# Fitting a nanobody to an odorant binding protein

A lysine sits on a helix of the odorant binding protein from Liriomyza, its long, greasy stem ending in a positive charge. That protein is our target, and the binder is a nanobody that docks over this helix. Every structure and outcome here is computed, so each is plausible but untested by experiment.

Target sequence: MKFITFLLCAGAALAFVQCQDMPEKMKAIKEACQVESRASEDDIKAIAQGMPATSREGKCYHACFMKKLEVLSESGKLDAVKTKAFVSTLSQGNDLTTFMDIIDNCAPIEVEANHCEAASQYADCFTTMAKDKGVKLPRL

Starting nanobody: QVQLQESGGGLVQAGGSLRLSCAASGSIPSRYFITWYRQAPGKQREWVATMSSDGSTYYASSVEGRFTLSRDNAKNTVYLQMNSLKPEDTAVYYCNLITERGTYWGQGTQVTVSS

Co-folded model of the target and the binder:
Amino acid sequence: MKFITFLLCAGAALAFVQCQDMPEKMKAIKEACQVESRASEDDIKAIAQGMPATSREGKCYHACFMKKLEVLSESGKLDAVKTKAFVSTLSQGNDLTTFMDIIDNCAPIEVEANHCEAASQYADCFTTMAKDKGVKLPRL
Amino acid sequence: QVQLQESGGGLVQAGGSLRLSCAASGSIPSRYFITWYRQAPGKQREWVATMSSDGSTYYASSVEGRFTLSRDNAKNTVYLQMNSLKPEDTAVYYCNLITERGTYWGQGTQVTVSS
């Protein structure tokens, strides 16, 4: 049952949100990306707490996660439209406008061609601006 | 510059139907999402449904099967057909346009579902 639901909901982040069991789907993505990147449990925990990734494996874990949500495009650039659309389904109240502003400010930054480094650079931008604006990023 | 105007709200009996409209004016980029939110008294704004510029649609679980998105590209208008309405659907409904250049909000339309 859960595997069939996962297959039906796999893909774009908005299709993922339409399915009822978001924590199960996030777990499946996290497990797949841990295997793909070989990131340590410590790397994953630090990233989940909003800490910057310090190892190549941790950065690549983050890139994998962002690509599976279509937040990071295949070219290694942030997809601002899809990212805002996904956040719009997770966020409520006044923070939604702030998250949209953060995404719009972070999307045009210069990032490295290496997608693992690019993902880390976008994550750092999001985290820094969220802290400056006094909001917490949505948890997945 | 884009402006959004919601319409079609009103008072309806439980089990009834309403169709909301979100009309966009101005220059609309080719890549976008139209999103409906609602806010009930004393509650935070919650996501209802989203349509992509490619025609894909997505619904919150609380409305899936009862609400349907459609659009008329000639009028730059997205519709939210709301069927089998319940008192808990009572809220101000907001239309939101998400683009690469920014996001735009309508002013909202009241939907009241009486028991």

The lysine is the target's Lys84. Numbering runs sequentially along each chain, with no antibody scheme. Swaps are always in the binder, and each variant is built on the best design so far, called the parent.

## 1. R31S/Y58S

In the binder, Arg31 of CDR1 forms a salt bridge with target Asp79, while Tyr58 of CDR2 rests on target Leu14 and Ala15. What does R31S/Y58S do to binding?

It is predicted to impair it badly. Both serines only graze the target, and nearby hydrogen bonds to target Gln18 disappear. Serine is probably too short for these jobs.

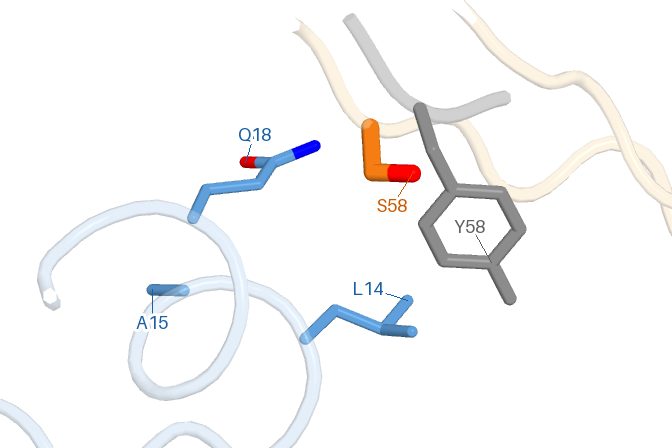
Y58S beside target Leu14, Ala15 and Gln18, with the old side chain gray, the new one orange and target residues blue. Only one of the repeated predictions is pictured each time, with dashes for its possible hydrogen bonds; some don't hold up in repeat predictions, and the text doesn't count them.

## 2. Y58L/T99V

The binder's Tyr58 lies against target Leu14 and Ala15, and its Thr99, in CDR3, makes a backbone hydrogen bond to target Lys84. How would Y58L/T99V fare?

Likely better, and it becomes the parent. Leu58 settles against target Gln18 and Val99 keeps the bond. The backbones of binder Glu100 and Gly102 now also bond to Lys84, suggesting a better-seated loop.

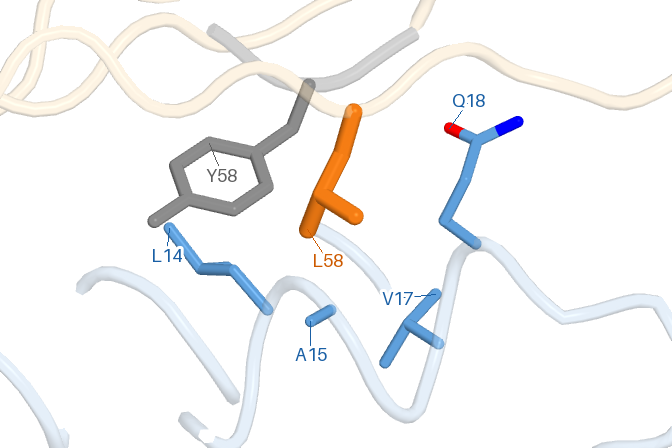
Y58L near target Leu14, Ala15, Val17 and Gln18.

## 3. T50Y/G102H

Binder Thr50, in CDR2, has no steady partner, while the Gly102 backbone bonds to target Lys84 and Asp104. Is binding preserved in T50Y/G102H?

No, predicted binding falls sharply, and the nanobody cannot be placed reliably. Either new ring might crowd the interface.

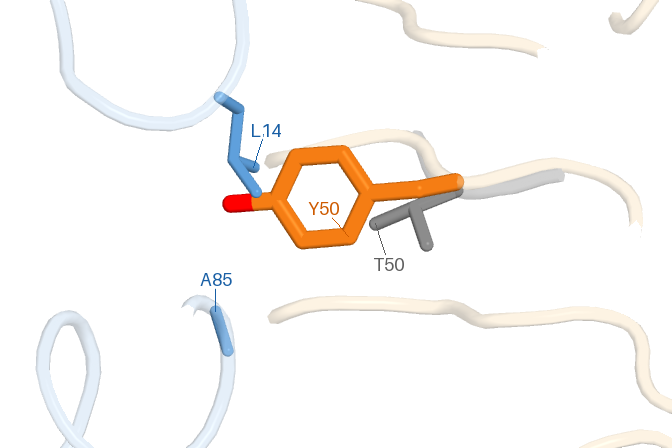
T50Y laid onto the parent's pose, near target Leu14 and Ala85.

## 4. R101H/G102K

In CDR3, Arg101 brushes target Lys84, Asp104 and Pro108, beside Gly102's backbone bonds. How does R101H/G102K affect binding?

Severe harm is predicted. No convincing complex emerges, perhaps because the loop needs glycine's flexibility.

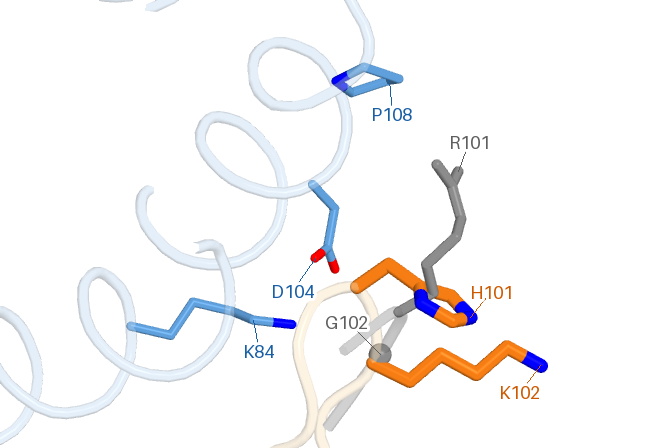
R101H/G102K laid onto the parent's pose, near target Lys84, Asp104 and Pro108.

## 5. L58Y/E100L

Binder Leu58 touches target Gln18. Binder Glu100 meets target Val81 and Lys84, but sits near the similarly negative Asp79. How would L58Y/E100L compare with the parent?

Likely far worse, with no trustworthy pose. The starting design accommodates Tyr58, so suspicion leans toward losing Glu100.

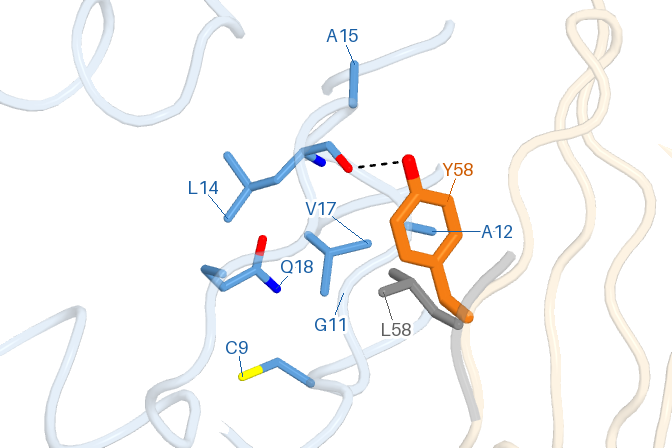
L58Y near target Leu14, Ala15, Val17 and Gln18.

## 6. R31G/G102L

Binder Arg31 pairs with target Asp79, close to the positive Lys82, and binder Gly102 bonds to target Lys84 and Asp104. Does binding hold up in R31G/G102L?

No, it is predicted to weaken. The nanobody docks differently, with Gly31 skimming target Thr128, Lys131 and Asp132, and Leu102 finding no lasting contact. Either lost anchor could explain the move.

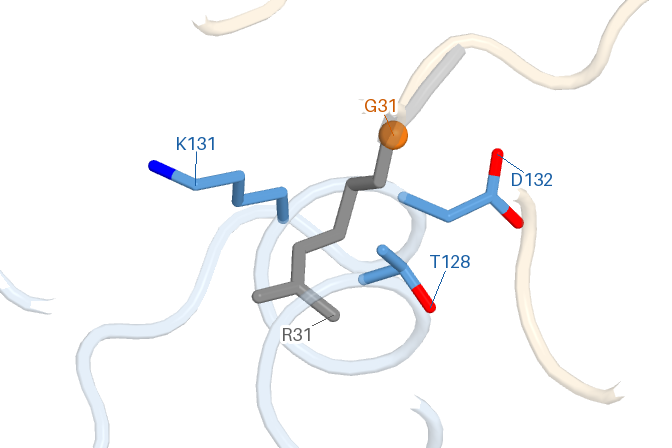
R31G near target Thr128, Lys131 and Asp132, with the parent laid onto the new pose.

## 7. N96L

Asn96, at the base of the binder's CDR3, makes no steady target contact. What does N96L do to binding?

It improves predicted binding, and the swap is kept. The new leucine lightly touches the target's own Leu96 and Met100, although binder Leu58 and Ile98 lose their respective packing against target Gln18 and Met100. Leucine plausibly suits this oily patch better than a polar amide does.

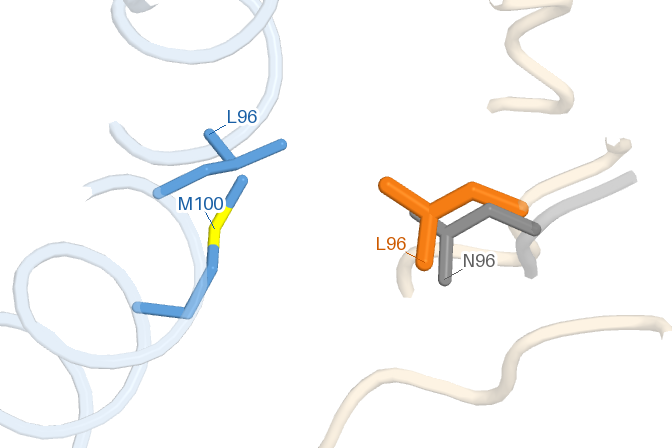
N96L beside target Leu96 and Met100.

## 8. F33R

Phe33, in CDR1, lies against target Val81, Lys82 and Ala85. How would a binder carrying F33R fare?

Likely far worse than the parent, and its placement becomes uncertain. Arginine presumably spoils the nonpolar packing while bringing positive charge close to the target's lysines.

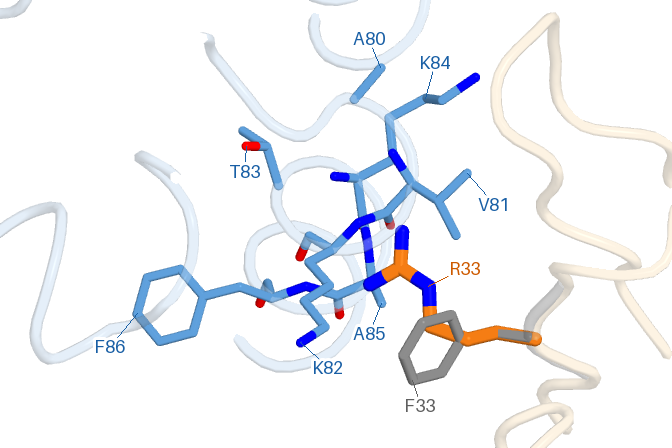
F33R laid onto the parent's pose, along target Ala80 to Phe86.

## 9. E100V/R101L

Binder Glu100 contacts target Val81 and Lys84, while its neighbor Arg101 grazes target Lys84, Asp104 and Pro108. Is binding preserved in E100V/R101L?

No, a large loss is predicted, with no dependable docking. This stretch of CDR3 may need polar side chains facing water.

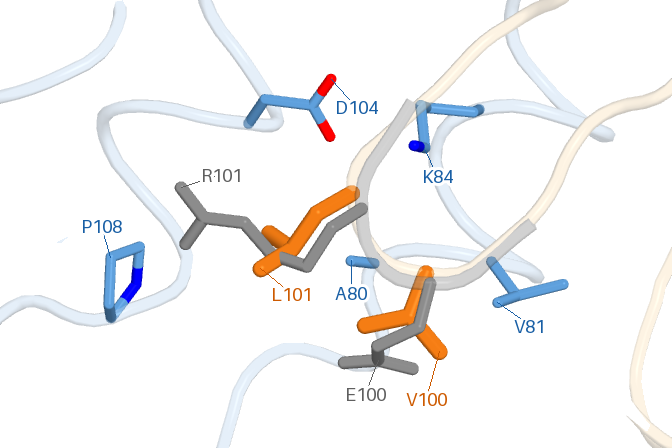
E100V/R101L laid onto the parent's pose, near target Val81, Lys84, Asp104 and Pro108.

## 10. F33Y/T103N

Binder Phe33 covers target Val81, Lys82 and Ala85, and Thr103 in CDR3 rests on target Met100. What is the effect of F33Y/T103N?

Essentially none is predicted, so the parent stays. Tyr33 still covers Val81 and Ala85, and Asn103 still meets Met100. These conservative swaps seem to do much the same work.

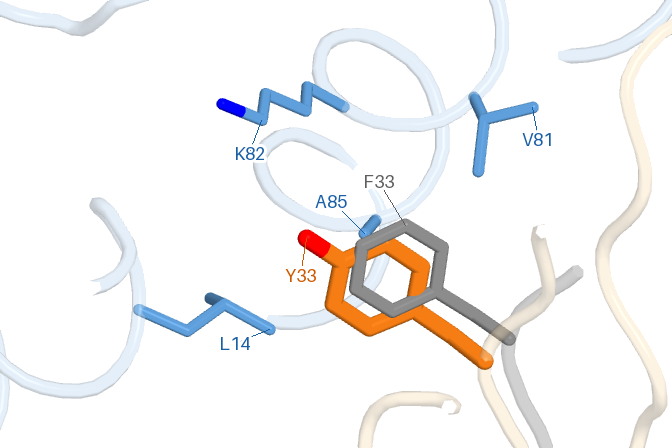
F33Y near target Leu14, Val81, Lys82 and Ala85.

## 11. Y32R/E100L

Tyr32, in CDR1, just reaches target Val81, which binder Glu100 also touches while bonding to target Lys84. How would Y32R/E100L fare against the parent?

Likely far worse. Arg32 finds no stable partner, Leu100 keeps the Val81 contact, and Lys84 loses its bonds to the backbone at binder positions 100 and 102. Glutamate may help shape the loop, though it is not swapped alone.

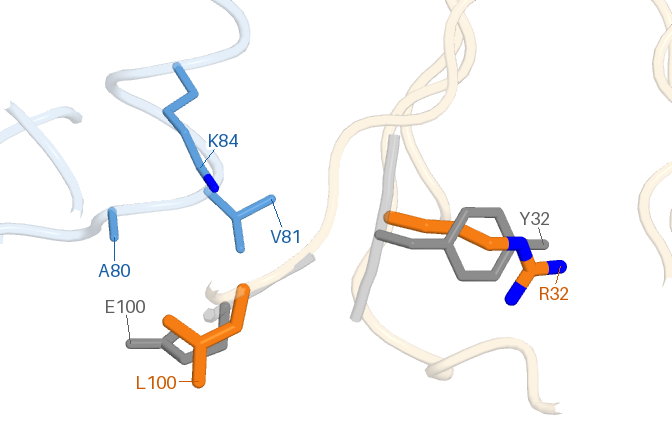
Y32R/E100L near target Ala80, Val81 and Lys84.

## 12. Y32F

Binder Tyr32 makes only glancing contact with target Val81. Does binding survive Y32F, which removes its hydroxyl?

Yes, predicted binding is essentially unchanged, and the parent stays. Phe32 grazes Val81 too, so the hydroxyl appears dispensable.

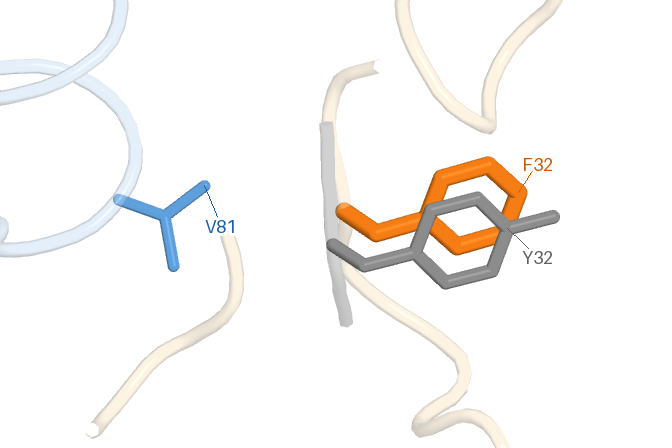
Y32F beside target Val81.

## 13. R31Q/T35A

In CDR1, Arg31 holds its salt bridge to target Asp79, and Thr35 brushes target Ser88. What does R31Q/T35A do to binding?

It is expected to impair it. Gln31 leans on target Val81 instead, and Ala35 has no steady contact. Letting go of Asp79 is a plausible cause.

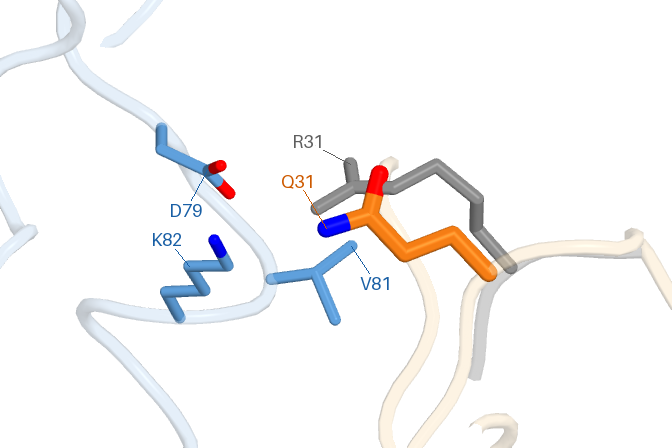
R31Q near target Asp79, Val81 and Lys82.

## 14. Y32F/T50V

Binder Tyr32 skims target Val81, and binder Thr50 now lightly touches target Ser88 and Thr89. How would Y32F/T50V compare?

Likely on par with the parent, which is retained. Phe32 still skims Val81, while Val50 meets target Leu14. Valine probably fits because it is about the size of threonine.

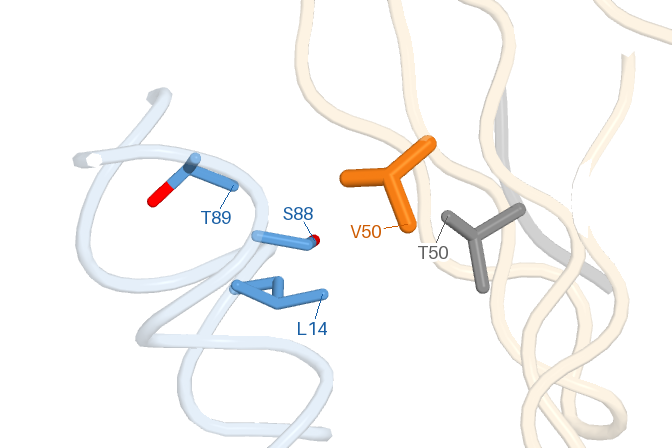
T50V near target Leu14, Ser88 and Thr89.

## 15. R31Y/T103Y

Binder Arg31 attracts target Asp79 but shares a charge with nearby Lys82, and binder Thr103 touches target Met100. Is binding preserved in R31Y/T103Y?

It is predicted to be preserved and improved, giving a new parent. Tyr31 hydrogen bonds to Asp79 and packs against it and target Val81. Tyr103 spreads over target Thr97, Met100 and Asp101, hydrogen bonding to the last. Both tyrosines combine a broad ring with a hydroxyl for an aspartate, so either could supply the gain.

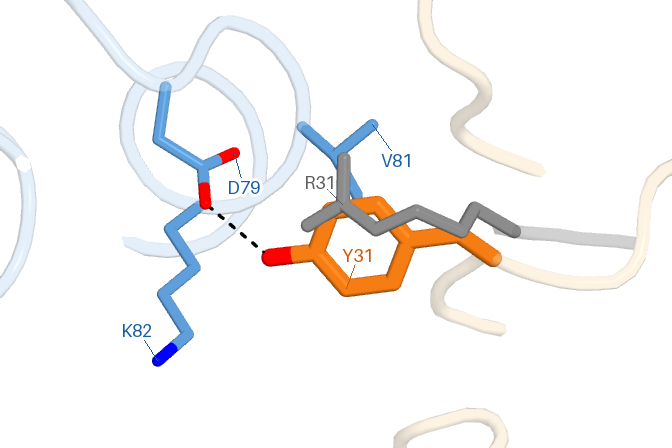
R31Y near target Asp79, Val81 and Lys82.

## 16. G102T

Binder Gly102 reaches target Lys84 and Asp104 through its backbone. How does G102T alone affect binding?

It is predicted to damage it heavily, leaving no credible pose. As the other swaps here suggest, the loop probably needs glycine's small size or unusual backbone angles.

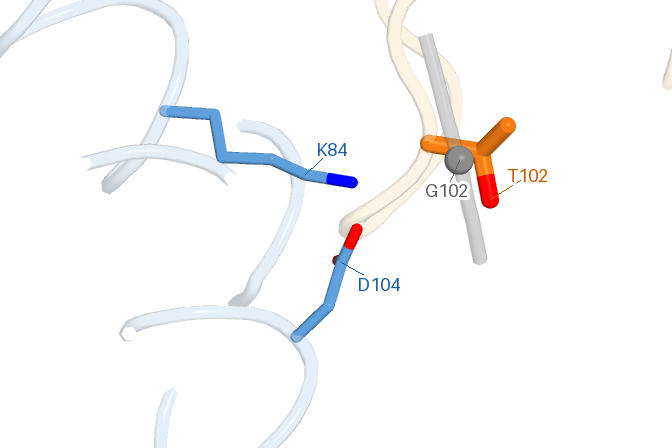
G102T laid onto the parent's pose, beside target Lys84 and Asp104.

## 17. T50D/Y103K

Binder Thr50 grazes target Thr89, while binder Tyr103 covers target Thr97, Met100 and Asp101. How would T50D/Y103K fare?

Likely far worse than the parent, with no reliable placement. Lysine gives up the ring's packing, and aspartate may bury an unpaired charge, but their effects cannot be separated.

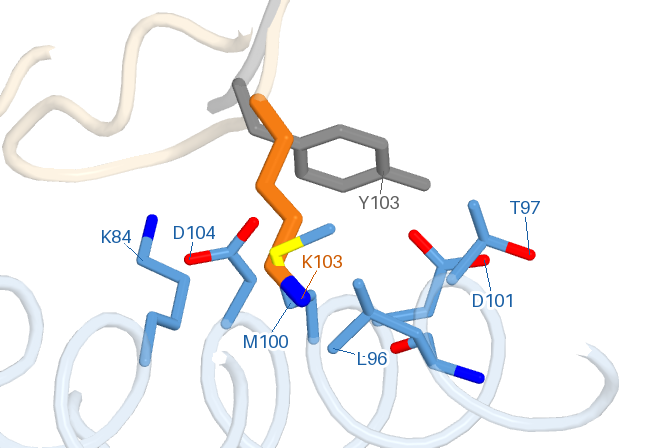
Y103K laid onto the parent's pose, near target Lys84, Thr97, Met100 and Asp101.

## What this target wants

The best design is variant 15, carrying R31Y/Y58L/N96L/T99V/T103Y. It is predicted to bind far better than the start, with a confidently modeled interface.

Final sequence: QVQLQESGGGLVQAGGSLRLSCAASGSIPSYYFITWYRQAPGKQREWVATMSSDGSTLYASSVEGRFTLSRDNAKNTVYLQMNSLKPEDTAVYYCLLIVERGYYWGQGTQVTVSS

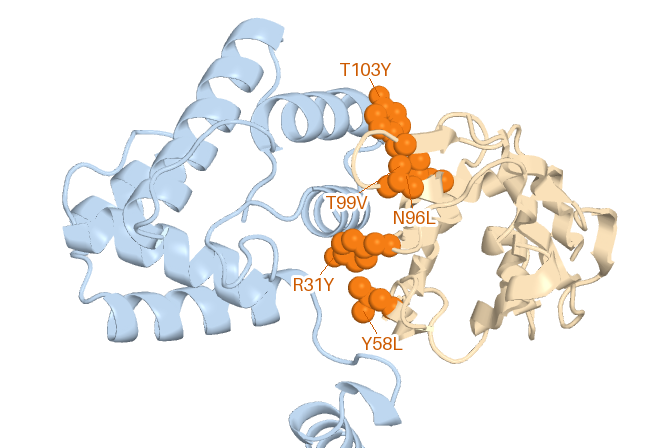
The final complex, with the target pale blue, the binder pale orange and the changed side chains as orange spheres.

The predictions favor a CDR3 that holds target Lys84 through the backbone of Val99, Glu100 and Gly102. Around it they favor nonpolar packing: binder Phe33 and Ile98 on target Val81 and Ala85, binder Leu96 on target Met100, and framework Tyr37 and Trp105 on target Leu96. Tyrosines at binder positions 31 and 103, introduced together, suit target Asp79 and Asp101, while binder Leu58 rests on target Gln18.

The modeled binder tolerates phenylalanine at 32, tyrosine at 33 and valine at 50. The clearest things to avoid are replacing Gly102 and putting arginine at 33. On the less direct evidence of paired swaps, the predictions also favor keeping Glu100 and Arg101, a small uncharged residue at 50, and a side chain at 31 that engages target Asp79.